Biochemist: A tyrosine stands out from one strand of this site, offering both an aromatic face and a hydroxyl. The target is a cupin type-2 domain-containing protein from a Clostridiales bacterium, and the binder is a nanobody, numbered sequentially rather than by an antibody scheme.

Target: MTEKTYQMKPAPEALQGHWADTILYRDDAAILHEFLPKGGEVPPHSVPHAVFIVILKGAVHVASGSLTYTRYPAGTVVEIPPGDIAGVRNEEDEIAEFFVFKAGA

Starting nanobody: QVQLQESGGGLVQAGGSLRLSCAASGNTSALLEMGWYRQAPGKEREFVAAIDYTGSTSYADSVKGRFTISRDNAKNTVYLQMNSLKPEDTAVYYCASFPQYYWGQGTQVTVSS

Predicted structure:
């Protein structure tokens, strides 16, 4: 068999701020599963890879390049080009659940 | 939990150099990416540089070519070599880790003209 599997950790029953589970992290790919409650933030930073934010529940506000935060609801995939500084916030009551994918260069 | 401790800050004349260190301790096995931010008085904290455990780096445009981030995985330590320093580099420099966002207490860098 040539497929590989990675096991997600269960989310904690009570969130104490930002929660992230690294499903995989390699030179050519990363997949993270994250929960961000109201007031939570992923501080602005950049990586030399394309980043995809796949929003499953709630909404997040994303700033890229301009540092102006724009709201994106569940069902949105946000792409951040390699090298762009980006940050993520949740300014709303519903907990945001999302995946972050980093694609190799 | 993880503790981050910055060191190496100080007073330096414009054009000079400093090397900051950030040592991580505690449950460091989940630290995949570490980086530096800075905050000048009256300004928001801004991104400076980041490095992941594979050695891939990224920099803010304002520091490219002058600052170099590096890491020693055996020591769980990240360094910021700051060359050609300018007065506008004056700030408190903070070490941070990802994806769980731990922060150090900061180290002051002052660049005099």
């Amino acid at each position: 068999m040539t497929e590989k599997t990675y096991q997600m950790k269960p989310a904690p029953e009570a969130l104490q701020g930002h929660w992230a589970d690294t499903i995989l992290y390699r030179d050519d790919a990363a997949i993270l599963h994250e929960f961000l409650p109201k007031g939570g933030e992923v501080p602005p930073h950049s990586v030399p890879h394309a980043v995809f934010i796949v929003i499953l529940k709630g909404a997040v506000h994303v700033a890229s390049g301009s540092l102006t935060y724009t709201r994106y609801p569940a069902g949105t995939v946000v792409e951040i080009p390699p090298g762009d500084i980006a940050g993520v916030r949740n300014e709303e009551d519903e907990i945001a659940e999302f995946f972050v994918f980093k694609a190799g260069a | 939990q993880v503790q981050l401790q910055e060191s190496g800050g100080g007073l330096v004349q414009a054009g000079g150099s400093l090397r900051l260190s950030c040592a991580a301790s505690g449950n460091t096995s989940a630290l995949l990416e570490m980086g530096w931010y800075r905050q000048a008085p009256g300004k928001e904290r801004e991104f400076v540089a980041a490095i992941d455990y594979t050695g891939s780096t990224s920099y803010a445009d304002s520091v490219k070519g002058r600052f170099t981030i590096s890491r020693d995985n055996a020591k769980n330590t990240v360094y910021l070599q700051m060359n050609s320093l300018k007065p506008e580099d004056t700030a408190v420099y903070y070490c941070a880790s990802f994806p769980q966002y731990y922060w150090g207490q900061g180290t002051q860098v002052t660049v005099s003209s």

Structural biologist: That is the target's Tyr25. Every structure and binding change here is computed, not measured. Each trial alters the best nanobody so far, which we call the template.

Biochemist: What comes of changing serine 58 to proline in CDR2, with proline 99 to phenylalanine and tyrosine 101 to glutamine in CDR3?

Structural biologist: Predicted binding is greatly reduced. In the template, Ser58 hydrogen-bonds to the target's Ser46, Pro99 rests on its Ala20 and Leu32, and Tyr101 lies against its His18, Val42 and Pro43. The variant has no reliable pose, and no replacement can be singled out.

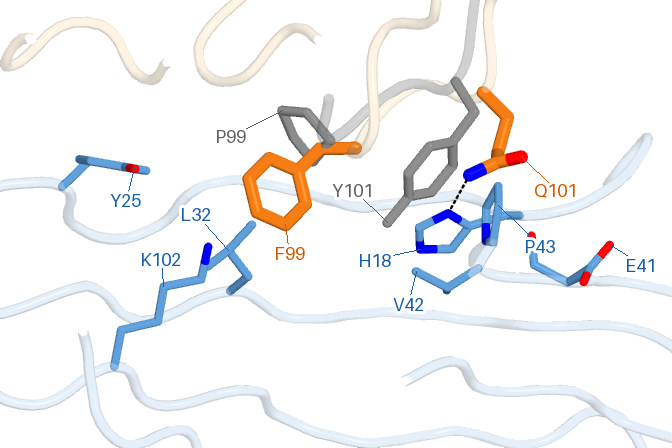
Tyrosine 101 to glutamine and proline 99 to phenylalanine, with old side chains gray, new ones orange and target residues, including Leu32 and Pro43, blue. Here and below, any dashes link polar atoms that lie close in one sampled model; only those that persist from model to model count as bonds in the text.

Biochemist: And serine 58 to arginine alone?

Structural biologist: It ranks far worse, with no trustworthy placement. Serine fits against the target's Ser46 and Val47, bonding to both the backbone and side chain of Ser46. Arginine is probably too long for that spot.

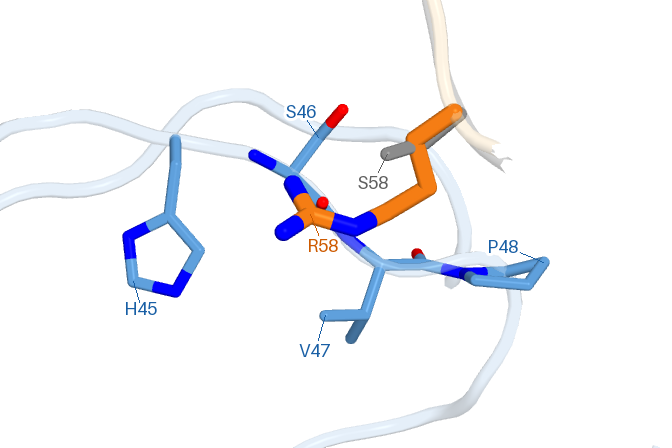
Serine 58 to arginine, laid onto the template's pose near target Ser46 and Val47.

Biochemist: Next door, tyrosine 59 to leucine?

Structural biologist: Predicted binding is essentially unchanged. The tyrosine only grazes the target's Ser46 and leucine makes no lasting contact, so little seems at stake.

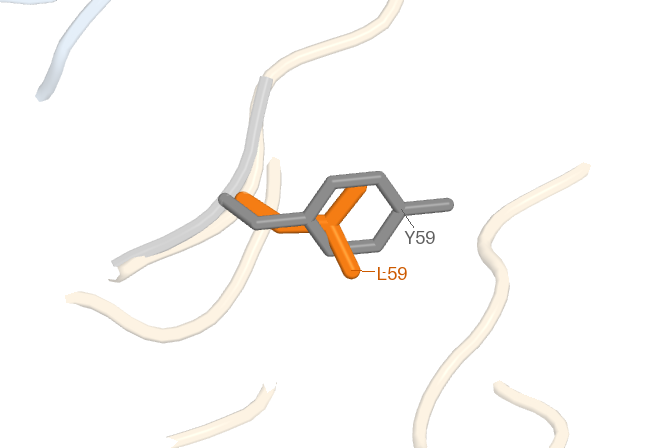
Tyrosine 59 to leucine, with no target residue close enough to draw.

Biochemist: What about glutamate 33 to aspartate in CDR1, threonine 54 to glycine in CDR2 and phenylalanine 98 to tyrosine in CDR3?

Structural biologist: The variant ranks about the same. Asp33 keeps the salt bridge to the target's Lys102 and gains a hydrogen bond to Tyr25, while the binder's Asp52 switches its bond from Tyr25 to His49. Gly54 nearly loses touch with the target's Asp27, and Tyr98 covers His45 as phenylalanine does. Gains and losses may cancel.

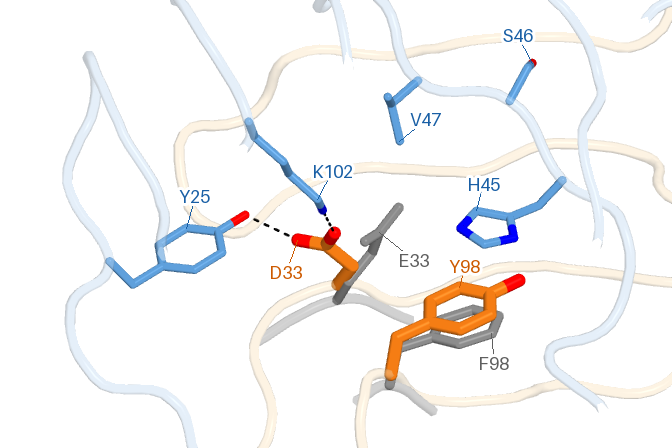
Glutamate 33 to aspartate and phenylalanine 98 to tyrosine, with target Tyr25, His45 and Lys102.

Biochemist: Take aspartate 52 to tyrosine and threonine 57 to alanine in CDR2, plus glutamine 100 to aspartate in CDR3.

Structural biologist: That is expected to reduce affinity. In the template, Asp52 bonds to the target's Tyr25 and Gln100 to its Ala20 backbone, while Thr57 merely brushes Pro48. The variant's pose is too uncertain to say which change matters.

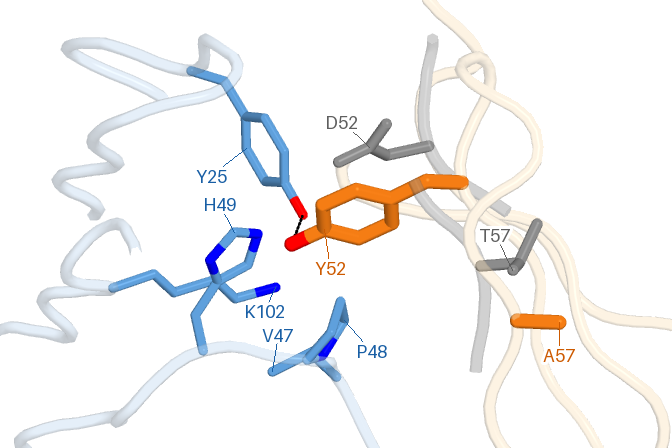
Aspartate 52 to tyrosine and threonine 57 to alanine, near target Tyr25 and Pro48.

Biochemist: How does threonine 54 to lysine fare?

Structural biologist: It leaves predicted binding much as it is. Lysine still lies against the target's Asp27 and adds a hydrogen bond to its backbone, but the binder's Asp52 loses its bond to Tyr25, perhaps an even trade.

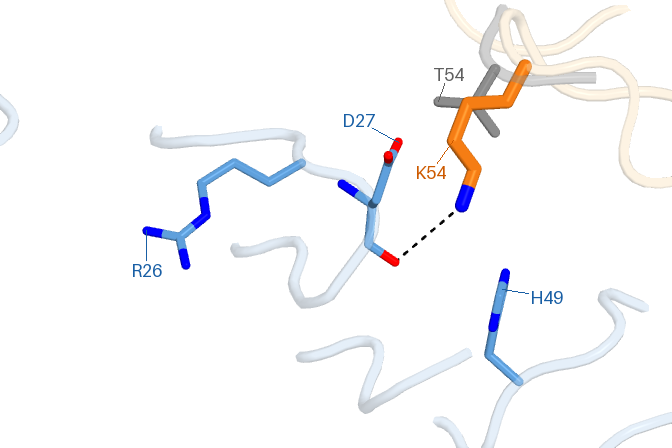
Threonine 54 to lysine, beside target Arg26 and Asp27.

Biochemist: And serine 58 to lysine?

Structural biologist: Predicted binding is sharply reduced, and no dependable pose emerges. Like arginine, lysine probably cannot fit where the short hydroxyl meets the target's Ser46.

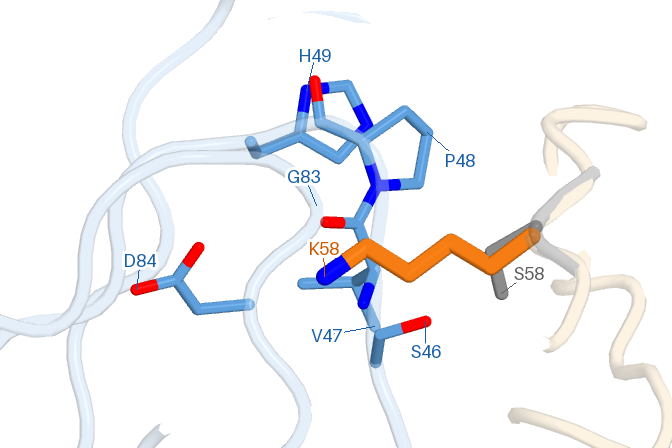
Serine 58 to lysine, laid onto the template's pose near target Ser46, Val47 and Pro48.

Biochemist: Suppose we combine serine 56 to aspartate in CDR2, serine 58 to histidine and tyrosine 101 to arginine.

Structural biologist: The combination ranks far worse. Ser56 only skims the target's Pro48 and His49, but the other replacements remove the serine at its Ser46 and the ring over its Val42 and Pro43. Either could matter, and there is no credible pose to consult.

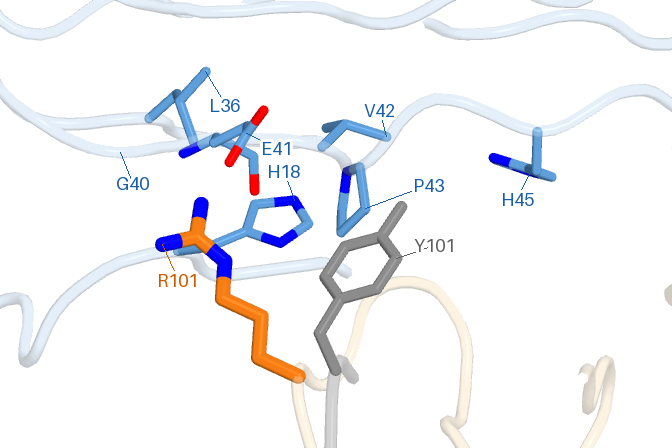
Tyrosine 101 to arginine, laid onto the template's pose near target His18, Val42 and Pro43.

Biochemist: What does aspartate 52 to arginine do?

Structural biologist: It is expected to reduce affinity severely. The carboxylate that bonds to the target's Tyr25 is gone, and the pose becomes uncertain. A positive charge may be unwelcome so near the target's Lys102.

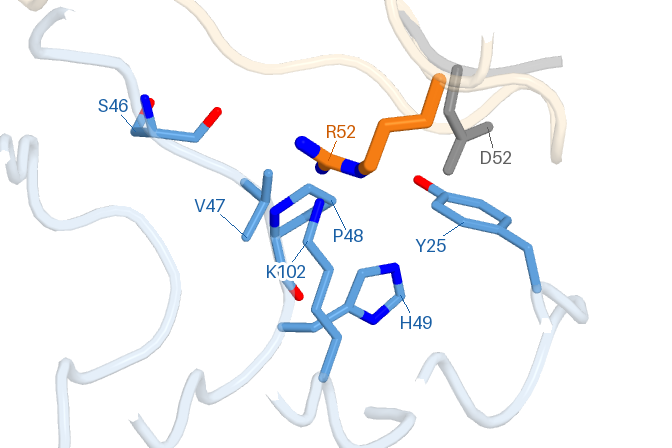
Aspartate 52 to arginine, laid onto the template's pose near target Tyr25 and Lys102.

Biochemist: In CDR1, leucine 32 to asparagine?

Structural biologist: Predicted binding is improved, and this becomes the template. Leucine simply leans on the target's Thr22 and Tyr25. Asparagine keeps the Tyr25 contact and hydrogen-bonds to Thr22, so an amide seems a better partner for that polar side chain.

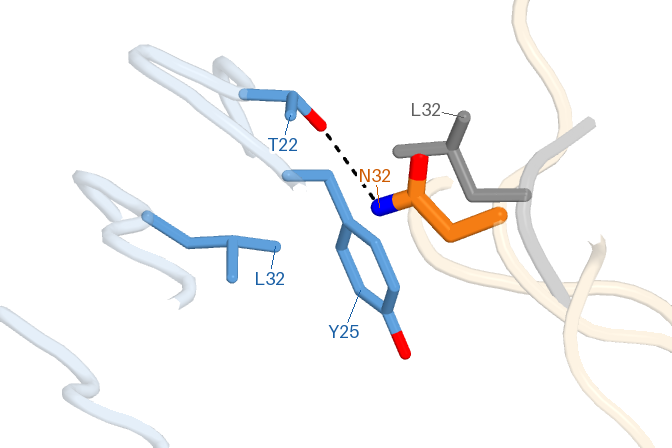
Leucine 32 to asparagine, with target Thr22 and Tyr25.

Biochemist: Now aspartate 52 to tryptophan, threonine 54 to arginine and proline 99 to lysine?

Structural biologist: Together they rank level with the template, which stays. Trp52 leaves the target's Tyr25 for His45, Val47 and Pro48, Arg54 forms a salt bridge with its Asp27, and Lys99 bonds to its Thr22 and Ala20 backbone. The binder's Glu33 gains a bond to Tyr25, but Asn32 and Gln100 lose their hydrogen bonds. Position 52 can thus hold a large ring, at least in this company.

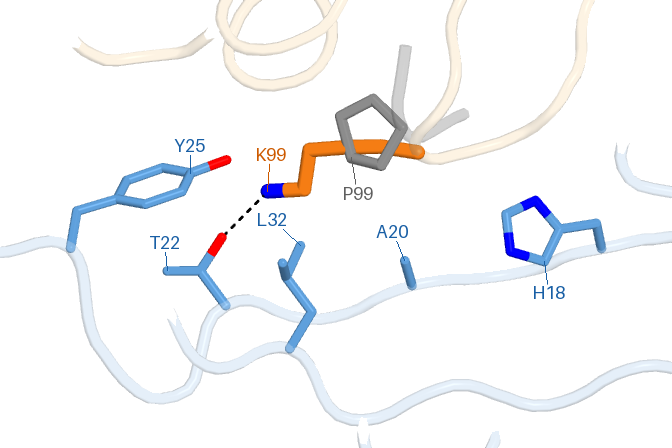
Proline 99 to lysine, with target Ala20, Thr22 and Leu32.

Biochemist: How about serine 56 to arginine?

Structural biologist: This one ranks worse. Where serine makes only glancing contact, arginine lies on the target's Pro48 and bonds to its Asp27 backbone, and the binder's Glu33 gains a bond to Tyr25. Those contacts do not explain the decline.

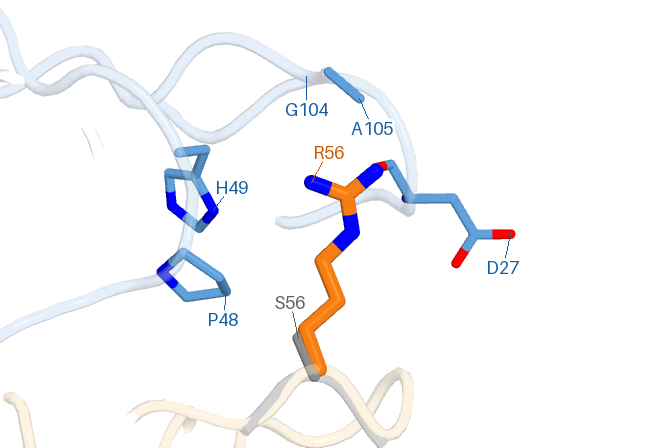
Serine 56 to arginine, near target Asp27, Pro48 and His49.

Biochemist: And serine 58 to tyrosine?

Structural biologist: Predicted binding is heavily reduced. The ring spreads over the target's Ser46, Val47 and Pro48, but the hydrogen bond to the Ser46 backbone disappears. Extra surface apparently cannot replace serine's close polar fit.

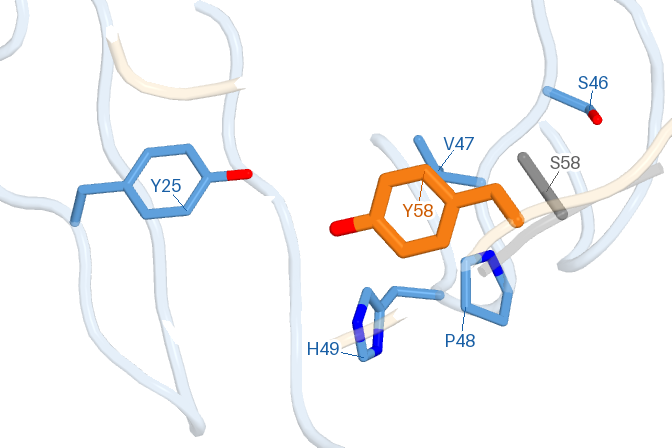
Serine 58 to tyrosine, against target Ser46, Val47 and Pro48.

Biochemist: What follows from tyrosine 53 to arginine in CDR2, glutamine 100 to asparagine and tyrosine 101 to phenylalanine?

Structural biologist: The set is expected to enhance affinity and becomes the new template. Arg53 stays against the target's Tyr25, though without tyrosine's backbone bond, and the binder's Thr54 now touches Tyr25 too. Asn100 keeps the bond to the target's Ala20 backbone and also nestles against that residue. Phe101 covers its Val42 and Pro43, where the outgoing template's tyrosine holds only Pro43. Closer CDR3 packing may help, but no replacement is isolated.

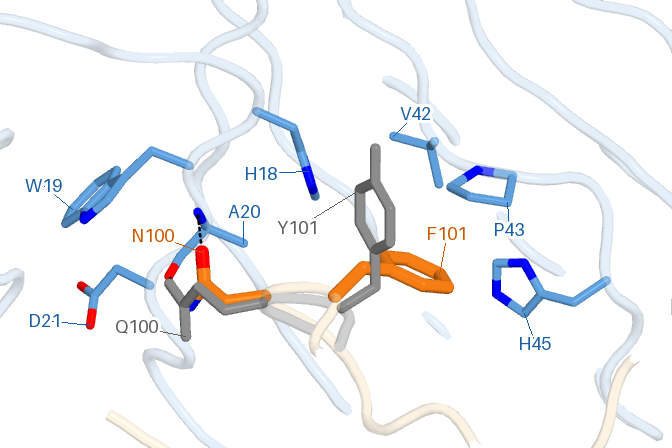
Tyrosine 101 to phenylalanine and glutamine 100 to asparagine, with target Ala20, Val42 and Pro43.

Biochemist: Does alanine 30 to serine in CDR1 matter?

Structural biologist: Predicted binding is effectively unchanged. Neither side chain keeps any contact with the target.

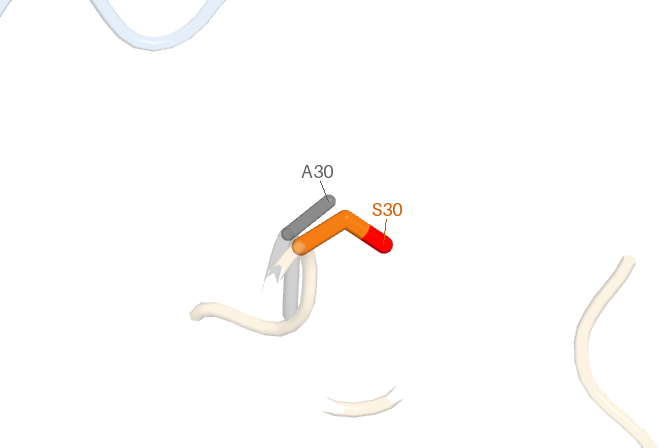
Alanine 30 to serine, with no target residue within drawing range.

Biochemist: Threonine 57 to alanine, by itself?

Structural biologist: It ranks about the same, and both residues scarcely reach the target's Pro48. The binder's Ser58 gains a bond to the Ser46 side chain, while Thr54 slips off Tyr25. This suggests that the earlier decline involving Ala57 comes from the accompanying replacements.

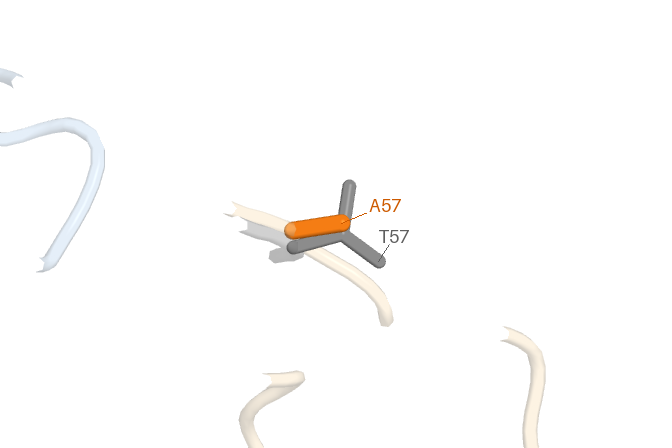
Threonine 57 to alanine, with no target residue near enough to show.

Biochemist: And arginine 53 to lysine?

Structural biologist: No real change in affinity is expected, so arginine stays. Both lie against the target's Tyr25, presumably because either long chain can rest on a ring.

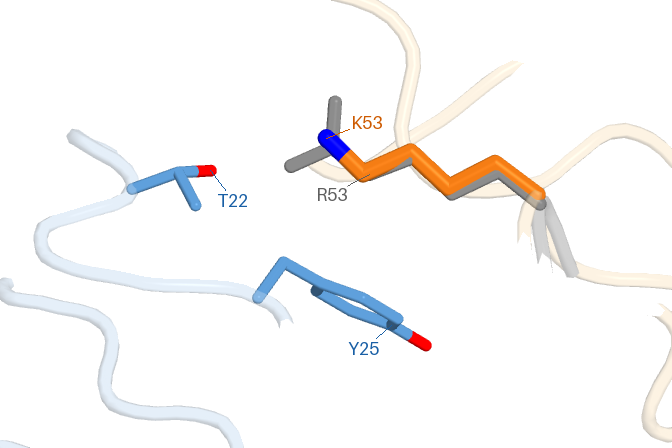
Arginine 53 to lysine, beside target Thr22 and Tyr25.

Biochemist: What about asparagine 32 to leucine, serine 58 to asparagine and asparagine 100 to alanine?

Structural biologist: That variant ranks far worse. The binder's hydrogen bonds to the target's Thr22 and to the backbones of Ser46 and Ala20 vanish, although Leu32 and Asn58 each touch more of the target. Losing those bonds probably hurts, but their shares cannot be separated.

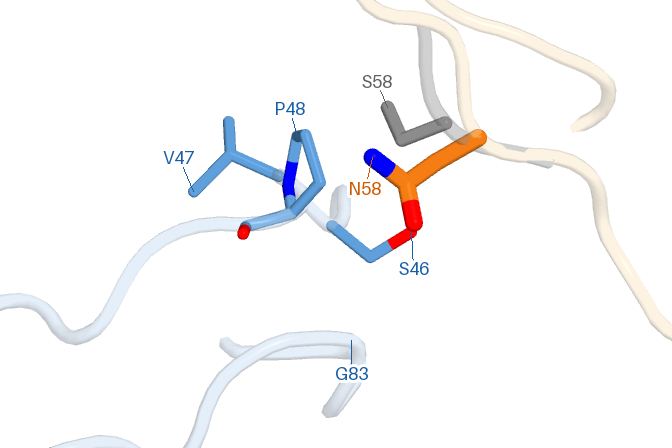
Serine 58 to asparagine, near target Ser46, Val47 and Pro48.

Biochemist: Which design comes out best overall?

Structural biologist: The one carrying Asn32, Arg53, Asn100 and Phe101. It ranks far better than the start, and its interface is predicted with confidence.

Final nanobody: QVQLQESGGGLVQAGGSLRLSCAASGNTSALNEMGWYRQAPGKEREFVAAIDRTGSTSYADSVKGRFTISRDNAKNTVYLQMNSLKPEDTAVYYCASFPNFYWGQGTQVTVSS

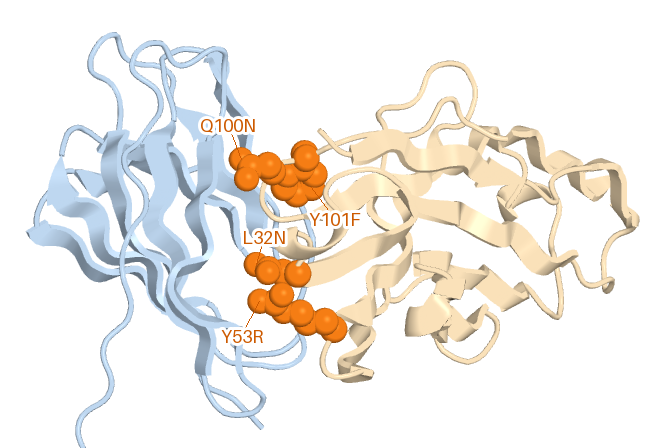
The final complex, with the target pale blue, the binder pale orange and side chains that differ from the start as orange spheres.

Biochemist: So what does this target want from a binder?

Structural biologist: The predictions favor surrounding its Tyr25 with binder residues 32, 52, 53 and 54, with an amide at 32 to reach Thr22 and a long side chain at 53. The binder's Glu33 and Asp52 pair with the target's Lys102. They also favor serine at 58 against the target's Ser46, since every alternative tried, alone or in combination, ranks far worse.

In CDR3, the favored arrangement has rings at 98 and 101 for the target's His45, Val42 and Pro43, Pro99 against its Ala20 and Leu32, and an amide at 100 for the Ala20 backbone. Framework residues Tyr37, Phe47 and Trp103 add aromatic contacts along the target loop from Pro43 to Ser46, though none is varied here. Binder positions 30, 54, 57 and 59 tolerate the replacements tried. The predictions argue against bulk at 58, arginine at 52 or 56, and assuming that more contact means tighter binding.